# Nanobody mutations against a DUF4240 domain-containing protein

The target was a DUF4240 domain-containing protein from Gammaproteobacteria.

Target sequence: MKDPWNPINEELREWAFDADALWPTQDFDLAVGELYLSEIILELASDDSCPKQRFFVRCAYLIVGDAVRTDYKTESKDDVEVFLEKAEKTGNTFLLKFVEHSKDLIQKPSKFDYDQWCDGGLANAQFKS

Starting nanobody, numbered sequentially along the chain: ELQLVESGGGLVQAGGSLTVSCAASGSILRITFMGWSRQAPGKERELVAEITRRGSTNYADTVKGRFTISRDNAKNTLYLQMNSLKPEDTAMYYCAANTFTSTSGNEYDYWGQGTQVTVSG

All structures and binding changes described here were computed by structure prediction, not measured.

## Trial 1: R54I

The CDR2 mutation R54I was expected to reduce affinity. In the starting design, the first incumbent, R54 rested against target Y36, whereas the isoleucine variant could not be placed reliably on the target. A shorter side chain that branches near the backbone may have been unable to replace that contact.

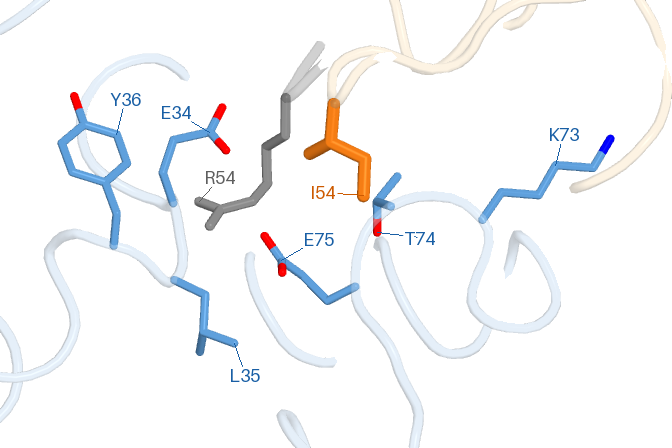
R54I is shown with the old side chain in gray, the new one in orange and target residues, including E34, Y36 and T74, in blue. Each close-up shows one of several predicted models, with close polar atoms joined by dashes; only those that persist from model to model count as bonds in the text.

## Trial 2: R53H

Predicted affinity also fell with R53H, one position earlier in CDR2. R53 had donated a hydrogen bond to the backbone of target L30 and formed a salt bridge with target E34. No dependable pose emerged with histidine, which is shorter and mostly uncharged and so was probably a poor substitute in both interactions.

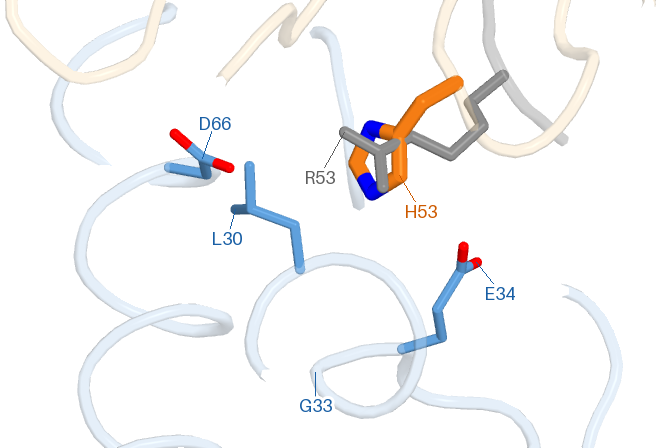
R53H is shown with target L30, G33, E34 and D66.

## Trial 3: S102W

In CDR3, S102W was expected to weaken binding. The serine had only grazed target R69, and with tryptophan the binding mode became uncertain. Since there was little contact to lose, the likelier difficulty was accommodating the large indole ring.

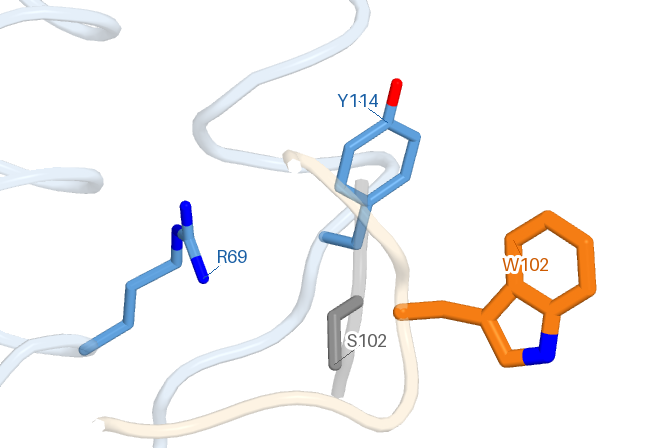
S102W appears with target R69 and Y114.

## Trial 4: R54Y and S102W

Combining R54Y in CDR2 with S102W in CDR3 lowered predicted affinity. The original residues had leaned on target Y36 and brushed target R69, respectively, but the variant's placement was too doubtful to assign new contacts. Because S102W was already unfavorable alone, this trial said little about tyrosine at position 54.

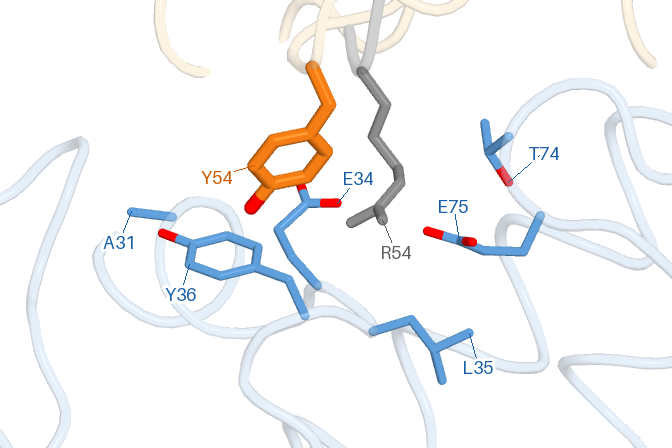
R54Y is drawn with target residues including E34, Y36, T74 and E75.

## Trial 5: T32N and T99V

A loss of affinity was expected from T32N in CDR1 together with T99V in CDR3. T32 had sat against target D66 and hydrogen-bonded to target R69, which also bonded to the backbone of binder T99. The variant had no trustworthy pose. Asparagine places its polar groups farther out than threonine does and may have disturbed this arrangement. Valine could in principle keep a backbone bond, but neither mutation was tested separately.

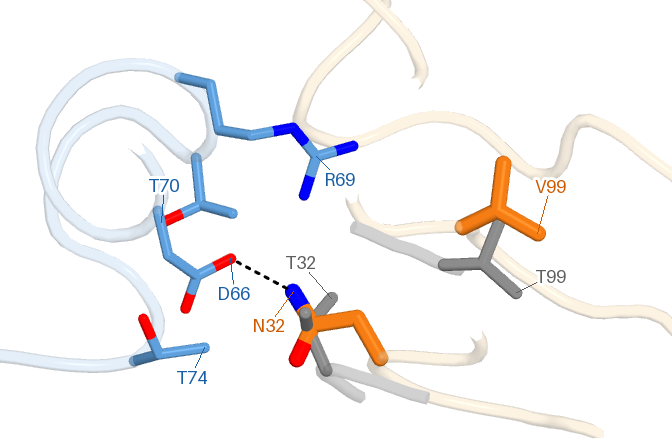
T32N and T99V are shown with target D66, R69, T70 and T74.

## Trial 6: R53Q and R54N

Replacing both CDR2 arginines, through R53Q and R54N, was expected to reduce affinity. Between them they had contacted target L30, E34 and Y36, and without them the complex could not be modelled with confidence. Neutral amides can form hydrogen bonds but not salt bridges, so removing two positive charges beside an acidic surface may have been costly.

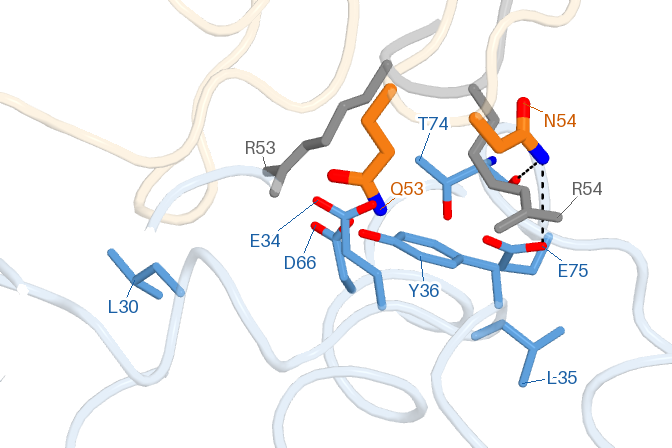
R53Q and R54N appear with target residues including L30, E34, Y36 and D66.

## Trial 7: S102T

The conservative CDR3 mutation S102T left predicted affinity about the same. Like serine, threonine made only glancing contact with target R69. Elsewhere, binder R30 gained a salt bridge to target D29 but approached the like-charged target R58, and binder R53 settled against target L30. Binder L29 lost its contact with target W5, as did binder F100 with target L30. These changes may have offset one another, and the starting design remained the incumbent.

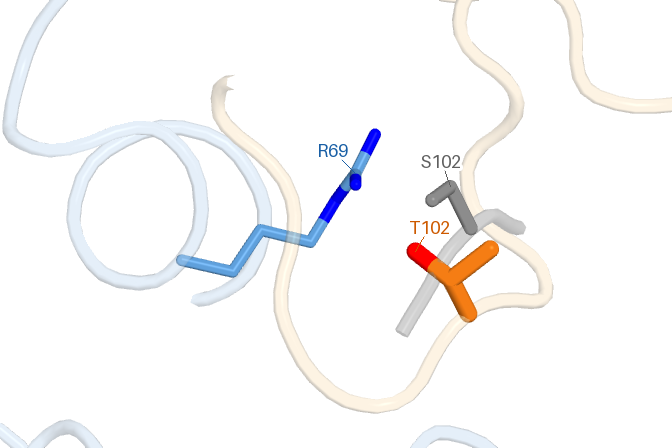
S102T is shown beside target R69.

## Trial 8: R53Y

With R53Y in CDR2, affinity was expected to drop. The arginine's bonds to target E34 and the backbone of target L30 gave way to an unresolved binding mode. Tyrosine offers size and a hydrogen-bonding hydroxyl, but these apparently did not substitute for a flexible chain ending in a charged group.

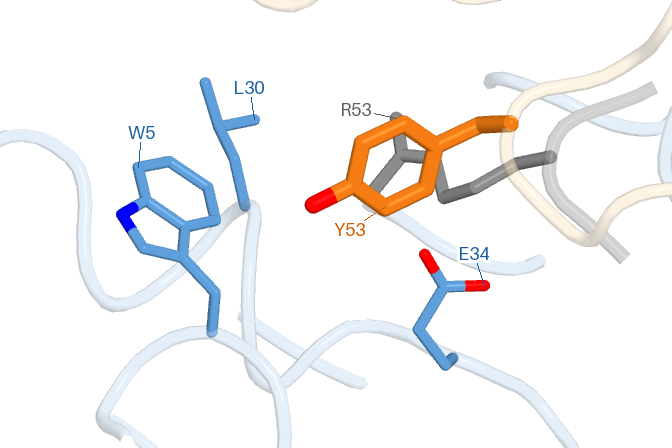
R53Y is drawn with target W5, L30 and E34.

## Trial 9: T32S and G105N

Together, T32S in CDR1 and G105N in CDR3 were expected to enhance affinity, and this variant became the incumbent. S32 kept the hydrogen bond to target R69 and added one to target D66, which threonine had simply rested against. Removing the methyl group may have let the hydroxyl orient more favorably.

G105 had only skimmed target R69 and T70, whereas N105 lay against target R69 and F112 and made a backbone hydrogen bond to that arginine. Binder N76 also reached target W5, and binder N106 reached target T70. Both mutations added interactions, so neither could take sole credit.

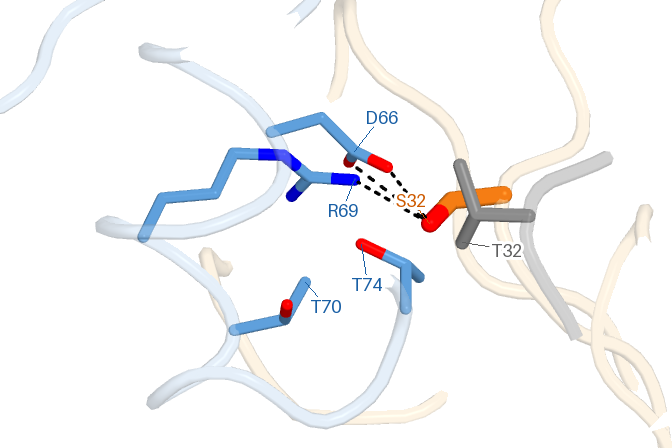
T32S is shown with target D66, R69, T70 and T74.

## Trial 10: R53N and N105L

The pairing of R53N in CDR2 and N105L in CDR3 was expected to reduce affinity sharply. In the incumbent, R53 bonded to target L30 and E34, while N105 engaged target R69 and F112. The variant yielded no reliable pose. Earlier substitutions made the loss of R53 a plausible cause, although the leucine could have contributed.

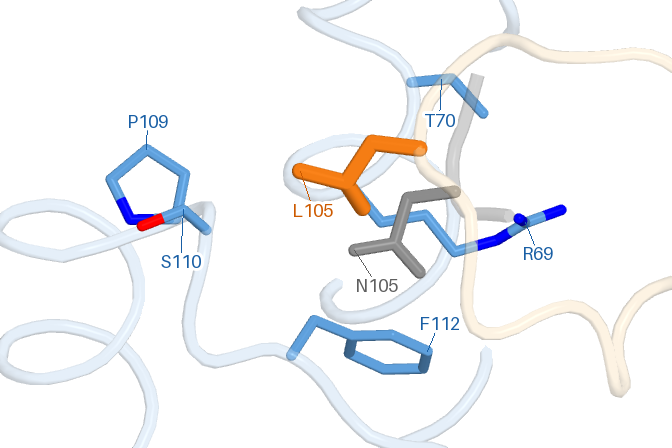
N105L is shown with the variant overlaid on the earlier design's pose, near target residues including R69, T70 and F112.

## Trial 11: R53E

Reversing a CDR2 charge with R53E lowered predicted affinity. The salt bridge to target E34 and the hydrogen bond to the backbone of target L30 were gone, and the new glutamate sat near E34, where repulsion was likely.

Binder R30 traded its salt bridge with target D27 for one with target D66 and bonded to the backbone of target G33, while binder F100 gained contact with target F112. Binder L29 and N76 lost touch with target D27 and W5, respectively. The new contacts evidently did not make up for the losses.

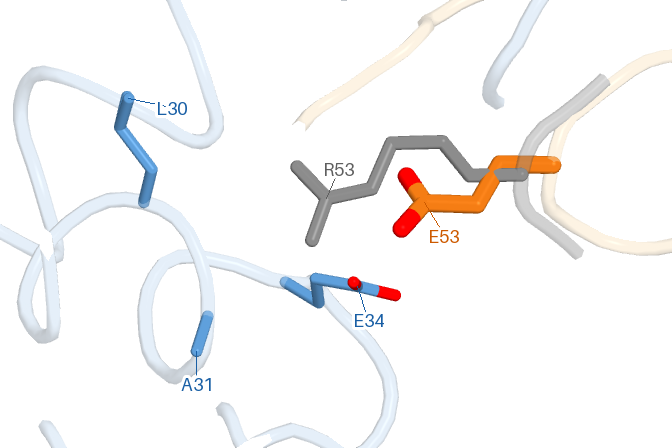
R53E appears with target L30, A31 and E34.

## Trial 12: S27M

No appreciable change in affinity was expected from S27M in CDR1, and it was not carried forward. Neither serine nor methionine made a consistent contact with the target, so the added hydrophobic surface seemed to have no partner. Binder N76 lost its contact with target W5 at little apparent cost.

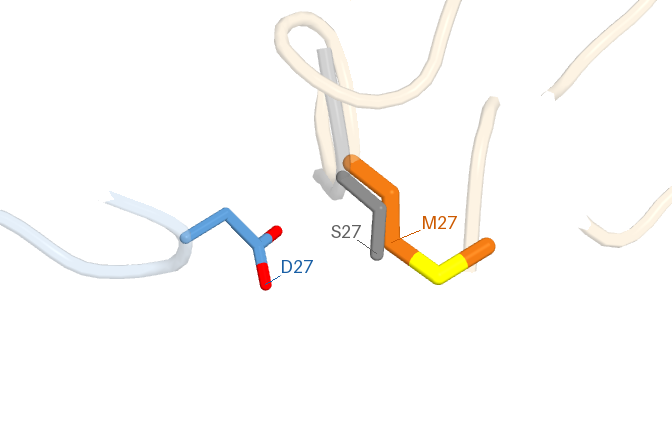
The binder mutation S27M is shown with target D27.

## Trial 13: R54F

R54F in CDR2 was expected to enhance affinity, and it joined T32S and G105N in the incumbent. Where arginine had rested on target Y36, phenylalanine lay against target G33, E34, T74 and E75. Even polar loops expose backbone and side-chain carbons, and a flat ring may have covered these better than the isoleucine tried on the starting design.

In CDR1, R30 gained a salt bridge to target D29 and a hydrogen bond to target Y114, while nearing the positive target R58. Binder I28 and L29 both lost contact with target W5, and L29 also eased away from target D27. The benefit belonged to this single mutation, though some of it may have come through these distant adjustments.

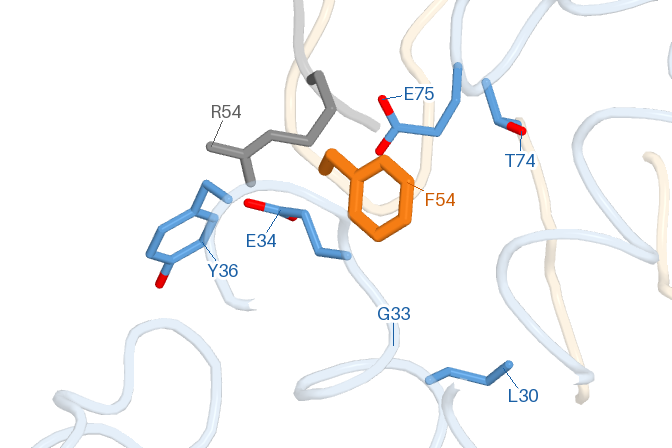
R54F is drawn with target residues including G33, E34, Y36, T74 and E75.

## Trial 14: L29F and N105G

Predicted affinity declined when L29F in CDR1 was combined with the CDR3 reversion N105G. L29 had been only marginally in contact with target Q26 and D27, while F29 pressed against target W5, T25 and A31. Glycine gave up the close contact and backbone hydrogen bond between N105 and target R69, merely brushing target R69, T70 and K73. Extra aromatic contacts thus did not guarantee an improvement, although either mutation could have caused the decline.

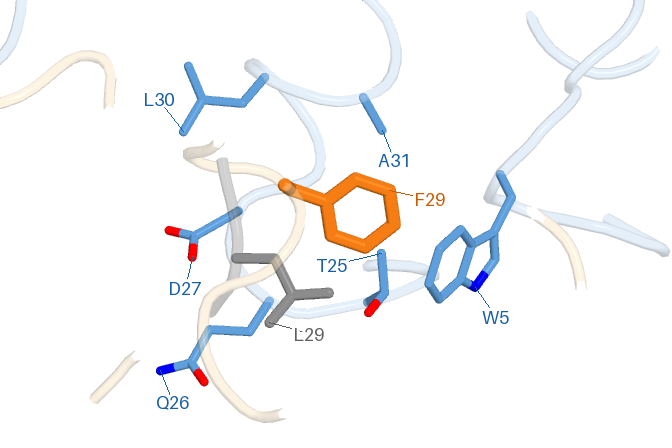
L29F is shown with the old binder overlaid on the new pose, among target residues including W5, T25, D27 and A31.

## Trial 15: T52M and N105G

Pairing T52M in CDR2 with the same N105G reversion was expected to enhance affinity, and both mutations entered the incumbent. T52 had scarcely reached target K73, whereas M52 lay against both K73 and its neighbor T74. A long, flexible, nonpolar side chain suits the carbon stem of lysine and the methyl group of threonine.

G105 again lost the backbone bond to target R69, keeping only faint contact with R69 and T70, and binder N106 drew away from target T70. The contacts pointed to methionine as the source of the gain, but no variant isolated it.

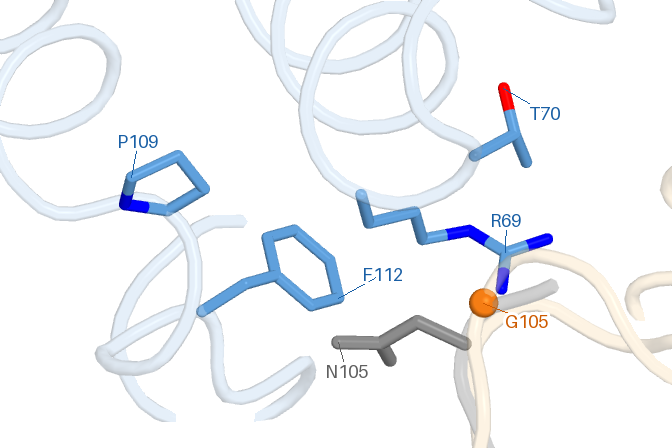
N105G appears with target R69, T70, P109 and F112.

## Trial 16: N98H and G105A

A large reduction in affinity was expected from the CDR3 pair N98H and G105A. H98 hydrogen-bonded to target R69, as asparagine had, and A105 made firmer contact with target T70 than glycine did. Binder F100 also gained contact with target R69. These contacts did not explain the result, and the incumbent stayed.

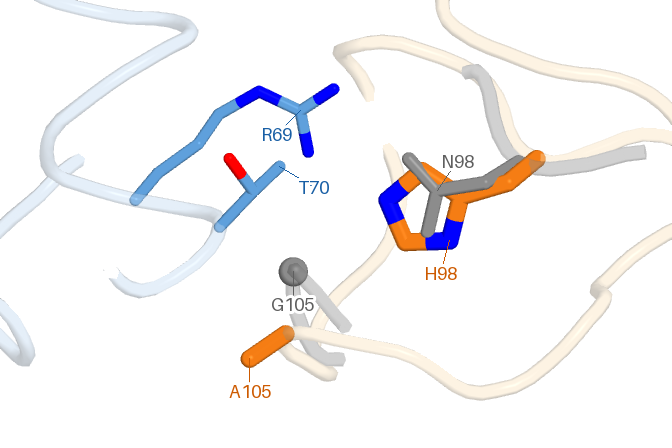
N98H and G105A are shown with target R69 and T70.

## Trial 17: M52W and R53K

In CDR2, M52W with R53K was expected to reduce affinity greatly. Tryptophan kept methionine's contact with target K73 but not with T74. In the incumbent, R53 now bonded to the backbones of target L30 and G33 and formed a salt bridge with target D66. Lysine instead paired with target E34, touched target T74 and made a backbone-to-backbone hydrogen bond with target K73.

The nanobody also shifted. Binder F33 met target T70 and binder F100 met target R69 and F112, but binder R30 lost its bonds to target D29 and Y114, and framework residue N73 left target W5. Positive charge at position 53 may not have been enough, although the bulky tryptophan could also have driven the shift.

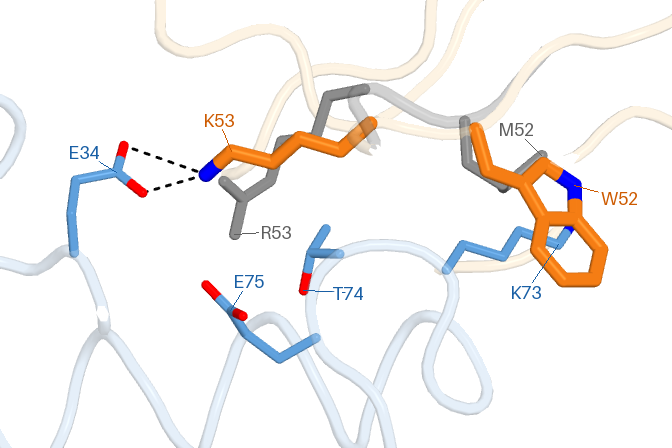
M52W and R53K are shown with the old binder overlaid on the new pose, beside target E34, K73, T74 and E75.

## The design with T32S, T52M and R54F

The best design overall came from trial 15, and its predicted affinity was far above that of the start. It carried T32S, T52M and R54F, with position 105 back at glycine, and its interface was modelled with confidence.

Final sequence: ELQLVESGGGLVQAGGSLTVSCAASGSILRISFMGWSRQAPGKERELVAEIMRFGSTNYADTVKGRFTISRDNAKNTLYLQMNSLKPEDTAMYYCAANTFTSTSGNEYDYWGQGTQVTVSG

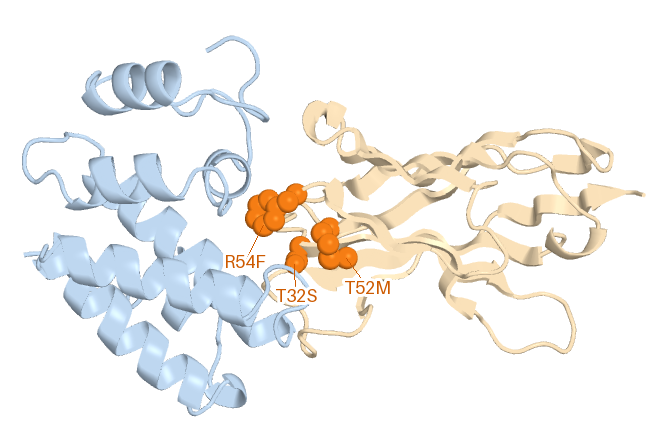
The whole final complex is shown with the target in pale blue, the binder in pale orange and the side chains of T32S, T52M and R54F as orange spheres.

## What the predictions favored for this target

In CDR2, the predictions favored arginine at position 53, where it could bond to the target backbone and an acidic side chain at once. They favored nonpolar residues on either side: phenylalanine at 54 against target G33, E34 and E75 and, less certainly, methionine at 52 against target K73 and T74. Around target D66 and R69, the best design used compact polar groups, namely S32, N98 and the backbone of T99.

Several positions that were never mutated also carried the modelled interface. Binder R30 formed salt bridges with target D27 and D29, while binder F33 and E50 held target K73. Binder F100 covered target L30, L62, D66 and Y114, with binder T101 also against Y114.

The predictions argued against replacing R53, since every variant lacking it fared worse, and against isoleucine at 54 or tryptophan at 102, where serine and threonine served about equally. They also disfavored T32N with T99V, L29F with N105G, and N98H with G105A, though only as pairs. Added contacts alone were an unreliable guide to predicted affinity.